The target was an ASCH domain-containing protein from Streptosporangiaceae.

Target sequence: MRMLTVRQPWAALIVAGIKDVENRPWTTRYRGGLLIHAGRKTDAEGFELMEQLGVALEGPLLHGVILGSVNLTDIRRDSPSPWARLGENHWLLADAQPAVRPMTAIGALGLRPAPAGWEQAFAA

Starting minibinder sequence: MKYNKYVHKRLNKAGEEVYSIYLWAEDERNTIVHYKKVTVPAKDFSEDILKDVVDDYAKEVEQ

Predicted complex (target, then binder):
Amino acid sequence: MRMLTVRQPWAALIVAGIKDVENRPWTTRYRGGLLIHAGRKTDAEGFELMEQLGVALEGPLLHGVILGSVNLTDIRRDSPSPWARLGENHWLLADAQPAVRPMTAIGALGLRPAPAGWEQAFAA
Amino acid sequence: MKYNKYVHKRLNKAGEEVYSIYLWAEDERNTIVHYKKVTVPAKDFSEDILKDVVDDYAKEVEQ
Repeated sequence: MRMLTVRQPWAALIVAGIKDVENRPWTTRYRGGLLIHAGRKTDAEGFELMEQLGVALEGPLLHGVILGSVNLTDIRRDSPSPWARLGENHWLLADAQPAVRPMTAIGALGLRPAPAGWEQAFAA
Repeated sequence: MKYNKYVHKRLNKAGEEVYSIYLWAEDERNTIVHYKKVTVPAKDFSEDILKDVVDDYAKEVEQ
């Protein structure tokens, strides 16, 4: 299990299963479980693309927490997804699962090991 | 409450220039508790109009 820090509203869109591609200028050999951590910053372009695609998010958009998890299935540069940005690596995401209890975590650049106790965010 | 704005000039479907004004409100924990968009025709846009849009948004959220 690894963790990726993502700006809002992108993080919430991923965990809701609406956004199936994360764009990064870098790549990894890692495939598997990926915790989605909502970083401290907001990307207004996320609200712009939501409007263009006619999608909306319910409830408050949290910062500084693990919002949920996905399965990183592949990384490509040719995704047809409306969420894919031309010229970037397209991280293909599946099996979005919201955390039962969002967990405070410190964000970081790059792909990190999951923090100790991350399983508690998904415990019933 | 912190009120934020992002302004983007674009063409609408009719080919007319508009300003899309994206607004969001953050509480003391930086949680985004509200967001909306306001569109203004470019011919009508000014800094005074932008200020009015932001002030009106803040009033709407505070109600």

All structures, and the effect of every swap, were predicted by computation rather than measured.

## Step 1: p.Arg10Lys

The swap p.Arg10Lys, in the binder's first strand, ranked better than the starting design and was kept. Arginine had made no steady contact, whereas lysine formed a salt bridge with target Glu48. As both are positive, the shorter lysine probably placed its charge more suitably.

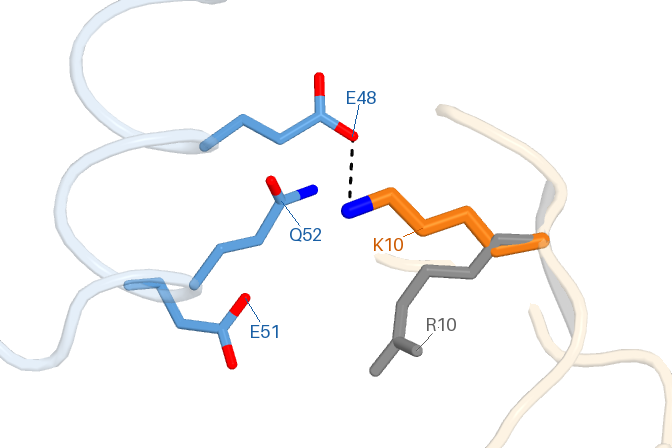
The swap p.Arg10Lys, with the old side chain in gray, the new one in orange, and target Glu48, Glu51 and Gln52 in blue. Dashes in these pictures mark polar contacts in a single prediction; the text counts only contacts that most of the models share.

## Step 2: p.Tyr22Phe

In the second strand, p.Tyr22Phe gave a far poorer predicted binder than the best design so far and was dropped. The ring still lay against target Phe47 and Glu48, but binder Lys10 lost its salt bridge and binder Ile32 lost touch with Phe47. The tyrosine hydroxyl may help position the interface, although the ring's own contacts did not explain the loss.

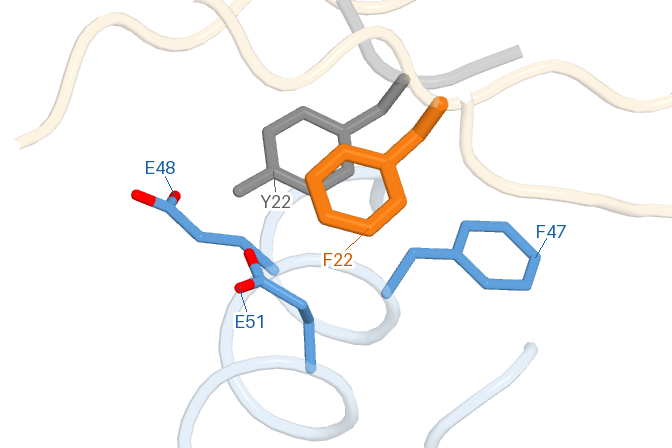
The swap p.Tyr22Phe beside target Phe47, Glu48 and Glu51.

## Step 3: p.Tyr6Gln

The design with p.Tyr6Gln ranked far worse, so tyrosine stayed. This first-strand residue had rested against target Ala44; with glutamine, the binder could not be placed reliably. A broad ring plausibly covers the small alanine better than a flexible, polar side chain can.

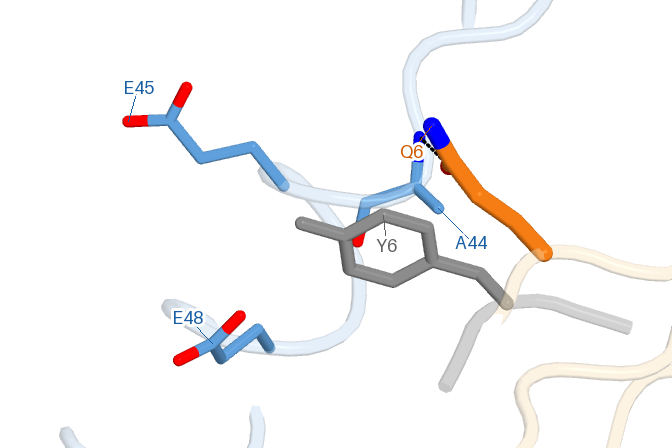
The swap p.Tyr6Gln with target Ala44, Glu45 and Glu48.

## Step 4: p.His8Lys

A far better predicted binder came from p.His8Lys, which was carried forward. Histidine, in the first strand, had touched target Glu48 and hydrogen-bonded to it. Lysine kept the packing and made a salt bridge instead. Its full positive charge probably suited this acidic helix better than the mostly neutral histidine.

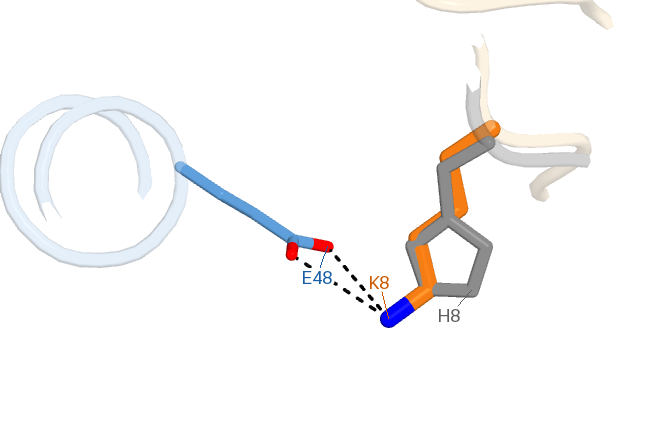
The swap p.His8Lys next to target Glu48.

## Step 5: p.Trp24Met

The second-strand swap p.Trp24Met was expected to hurt greatly and was rejected. Tryptophan had spanned target Thr42, Ala44 and Phe47, but methionine reached only Phe47. This suggested that the patch called for breadth as well as hydrophobicity.

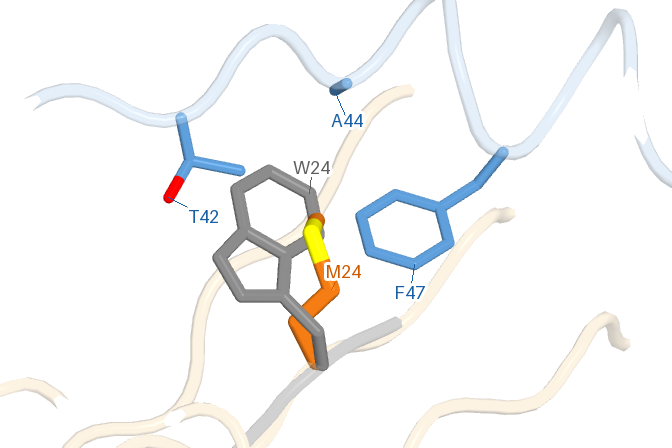
The swap p.Trp24Met with target Thr42, Ala44 and Phe47.

## Step 6: p.Ile32Tyr

With p.Ile32Tyr, in the third strand, the design ranked far worse and was set aside. Isoleucine had nestled among target Thr42, Phe47, Leu61 and His63, with a backbone-to-backbone hydrogen bond to Leu61. The tyrosine variant had no trustworthy arrangement on the target, so crowding by the larger ring was only a possible explanation.

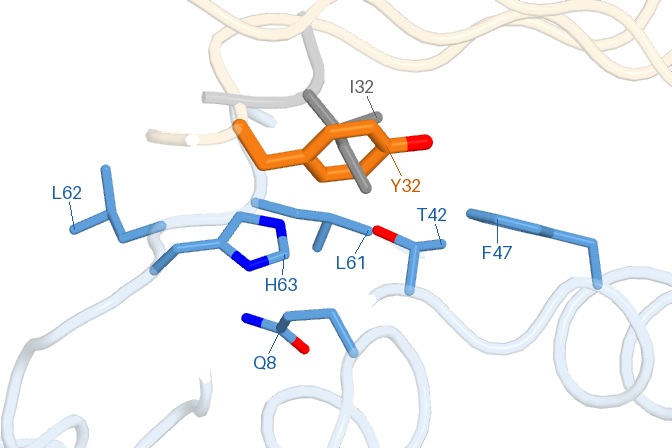
The swap p.Ile32Tyr among target Gln8, Thr42, Phe47, Leu61, Leu62 and His63.

## Step 7: p.Trp24Tyr

The swap p.Trp24Tyr left the ranking about the same, and tryptophan was retained. Tyrosine held on to target Thr42 and Phe47 but not Ala44, while binder Tyr6 and Tyr22 gained contact with target Glu45 and Glu51, respectively. Another aromatic ring apparently did what methionine could not, perhaps aided by these added contacts.

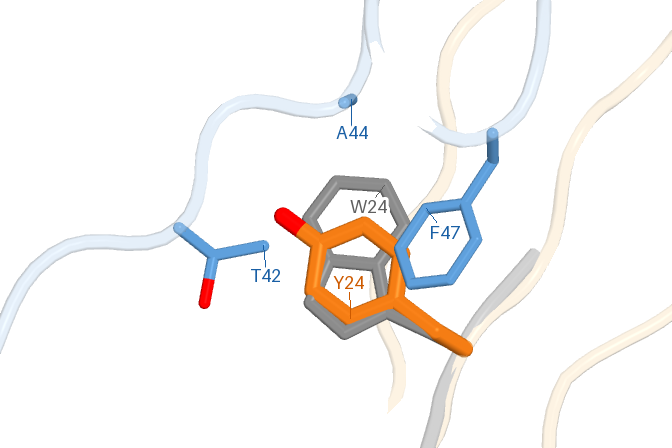
Target Thr42, Ala44 and Phe47 around the swap p.Trp24Tyr.

## Step 8: p.Lys8Phe

Introducing p.Lys8Phe produced a much poorer predicted binder, so lysine remained. Phenylalanine touched target Ala44, Glu45 and Glu48 but could form no salt bridge. The binder shifted, and its Lys10 and Ile32 no longer lay against target Glu48 and Phe47, respectively. Charge pairing seemed to matter more here than wider contact.

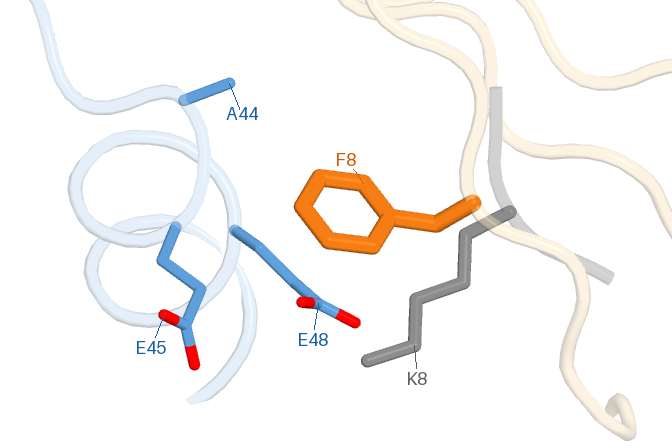
The swap p.Lys8Phe beside target Ala44, Glu45 and Glu48.

## Step 9: p.Lys37Pro

The third-strand swap p.Lys37Pro was expected to help and joined the best design so far. Proline stayed against target Glu51 but gave up lysine's salt bridge to it. Binder Tyr22 gained contact with Glu51, while binder Lys10 lost its packing against target Glu48. Proline often disrupts strands, and these contacts did not clearly explain the gain; it may have stiffened the backbone or made room for Tyr22.

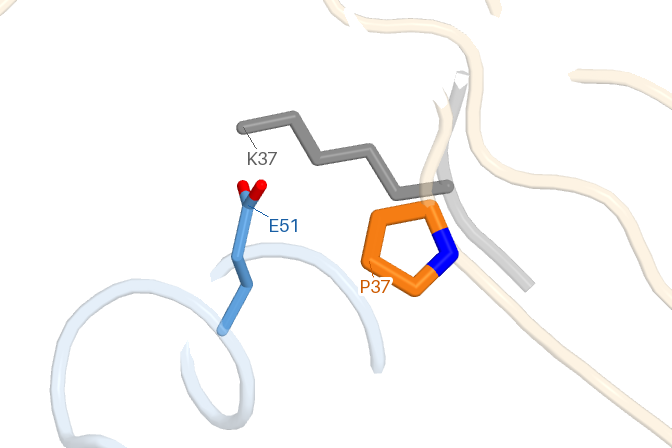
The swap p.Lys37Pro next to target Glu51.

## Step 10: p.Ile32Arg

The variant carrying p.Ile32Arg ranked far worse and was discarded. Arginine kept none of isoleucine's contacts, probably because a long, charged side chain fits this largely nonpolar site poorly. Binder Asn30 also lost its hydrogen bond to target His63, and binder Thr31 left target Pro60. New contacts, including a backbone hydrogen bond between binder Arg29 and target His63, did not compensate.

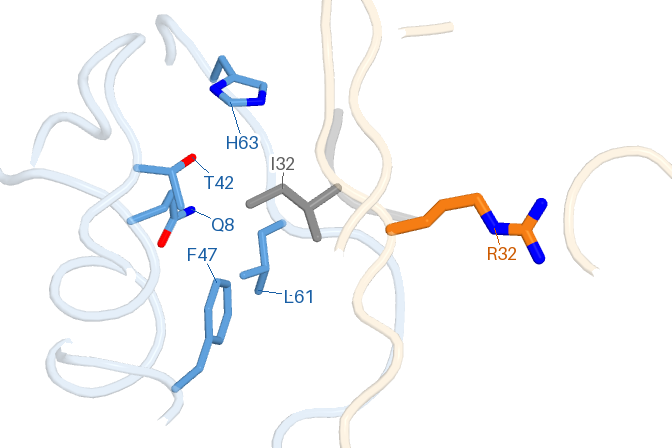
The swap p.Ile32Arg among target Gln8, Thr42, Phe47, Leu61 and His63.

## Step 11: p.Trp24Leu

The swap p.Trp24Leu made a far poorer predicted binder and was not kept. Like methionine, leucine touched target Phe47 but missed Thr42 and Ala44, and a new salt bridge from binder Lys10 to target Glu51 did not offset this. The result strengthened the inference that this position needs a broad aromatic face.

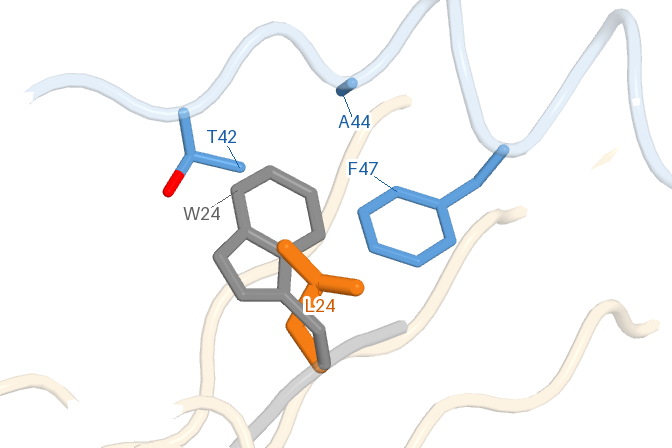
The swap p.Trp24Leu with target Thr42, Ala44 and Phe47.

## Step 12: p.Tyr35Ser

In the third strand, p.Tyr35Ser was expected to hurt severely and was dropped. Tyrosine had lain against target Phe47 and Met50 and hydrogen-bonded to the backbone of target Leu57. Serine, presumably too short, made no steady contact. The wider interface also rearranged: binder Lys10 switched from target Glu48 to Glu51, and binder Asn30 from target His63 to Arg40.

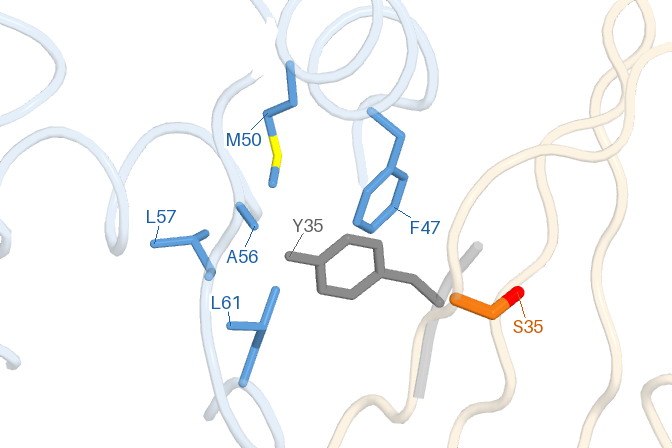
The swap p.Tyr35Ser with target Phe47, Met50, Ala56, Leu57 and Leu61.

## Step 13: p.Thr31His

The ranking was essentially unchanged by p.Thr31His, and threonine stayed in the third strand. It had touched target Pro60 and Leu62; histidine kept Leu62 and exchanged Pro60 for a hydrogen bond to the backbone of target His63. The loss and gain appeared to balance.

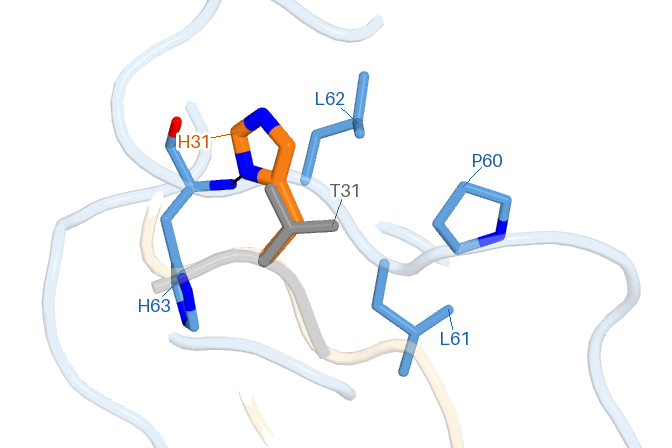
The swap p.Thr31His beside target Pro60, Leu61, Leu62 and His63.

## Step 14: p.Ile32Phe

A much poorer predicted binder resulted from p.Ile32Phe, which was rejected. Phenylalanine touched only target Pro60, abandoning isoleucine's site and the backbone bond to target Leu61. Binder Thr31 lost Pro60, and binder Lys10 traded target Glu48 for Glu51. Together with the tyrosine variant, this suggested that an aromatic ring did not fit.

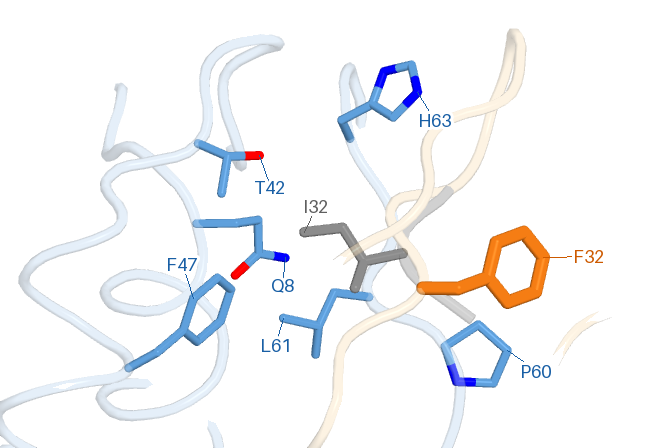
The swap p.Ile32Phe among target Gln8, Thr42, Phe47, Pro60, Leu61 and His63.

## Step 15: p.Ile32Met

The swap p.Ile32Met ranked far worse than the best design so far, leaving isoleucine in place. Methionine preserved the contacts with target Thr42, Phe47 and Leu61, including the backbone bond, and lost only His63, while binder Lys10 gained a salt bridge to target Glu51. These modest changes hardly explained so large a drop. Isoleucine's branched, strand-favoring shape may have been what mattered.

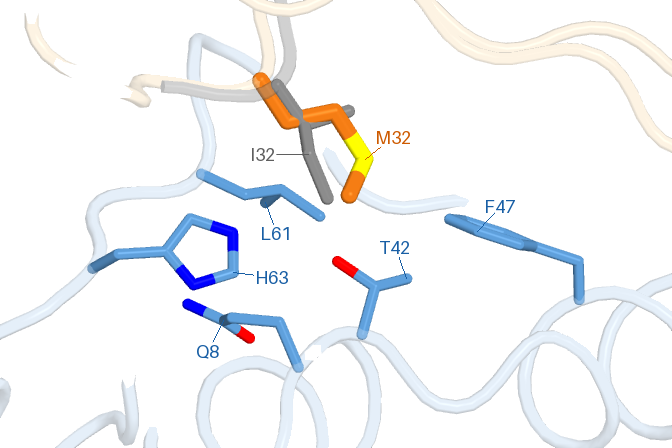
Target Gln8, Thr42, Phe47, Leu61 and His63 around the swap p.Ile32Met.

## Step 16: p.Tyr35Leu

With p.Tyr35Leu the design ranked worse, and tyrosine was retained. Leucine still met target Phe47 but lost Met50 and the hydrogen bond to Leu57, and binder Ile32 slipped off Phe47. A medium-sized hydrophobic residue seemed to fill part of tyrosine's role, which would account for a milder penalty than serine's.

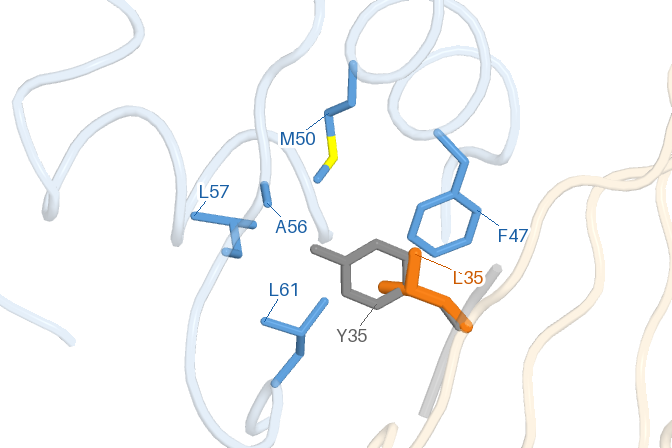
The swap p.Tyr35Leu with target Phe47, Met50, Ala56, Leu57 and Leu61.

## Step 17: p.Lys10Glu

The swap p.Lys10Glu was expected to hurt greatly and was not adopted. The salt bridge to target Glu48 gave way to two negative charges close together, and binder Tyr22 lost a hydrogen bond to target Glu51. Repulsion from the acidic helix was the likely cause.

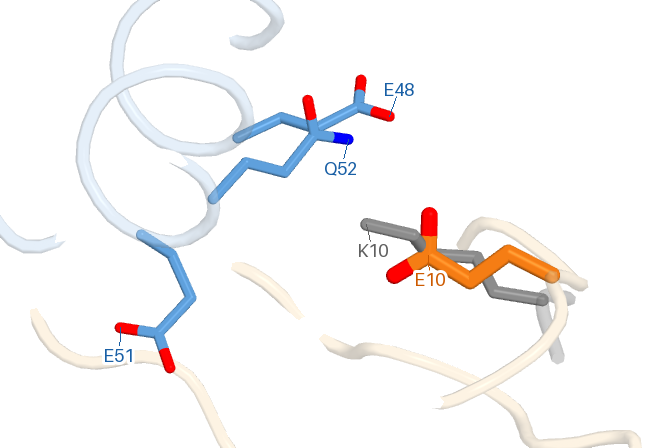
The swap p.Lys10Glu beside target Glu48, Glu51 and Gln52.

## The resulting design and the target's preferences

The best design overall combined p.His8Lys, p.Arg10Lys and p.Lys37Pro. It ranked far better than the start, and its interface was predicted with confidence.

Final sequence: MKYNKYVKKKLNKAGEEVYSIYLWAEDERNTIVHYKPVTVPAKDFSEDILKDVVDDYAKEVEQ

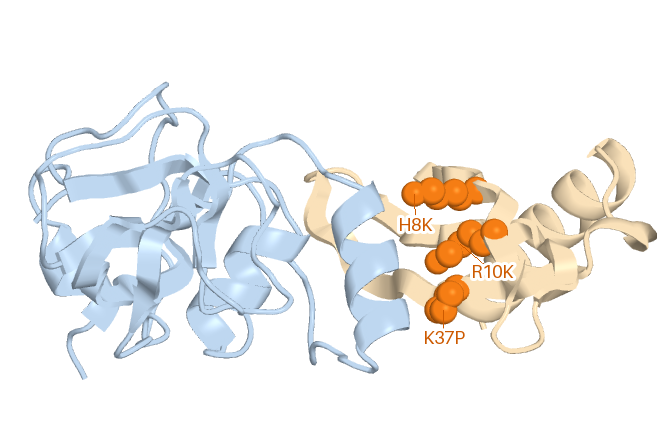
The whole final complex, with the target in pale blue, the binder in pale orange and the side chains that differ from the start as orange spheres.

The predictions favored a binder that met the target's acidic helix with positive charge and surrounded target Phe47 with well-fitted hydrophobic side chains. Lysine was preferred at binder positions 8 and 10, both paired with target Glu48. The packing rested on tyrosines at binder positions 6, 22 and 35, the latter two also making hydrogen bonds, and on tryptophan or tyrosine at 24. Binder position 32, whose backbone paired with target Leu61, favored isoleucine over every alternative tried. Proline outranked lysine at 37, and 31 accepted threonine or histidine.

On the binder, the predictions argued against negative charge at 10, phenylalanine at 8, removal of the hydroxyl at 22, nonaromatic replacements at 6, 24 and 35, and aromatic, charged or unbranched side chains at 32.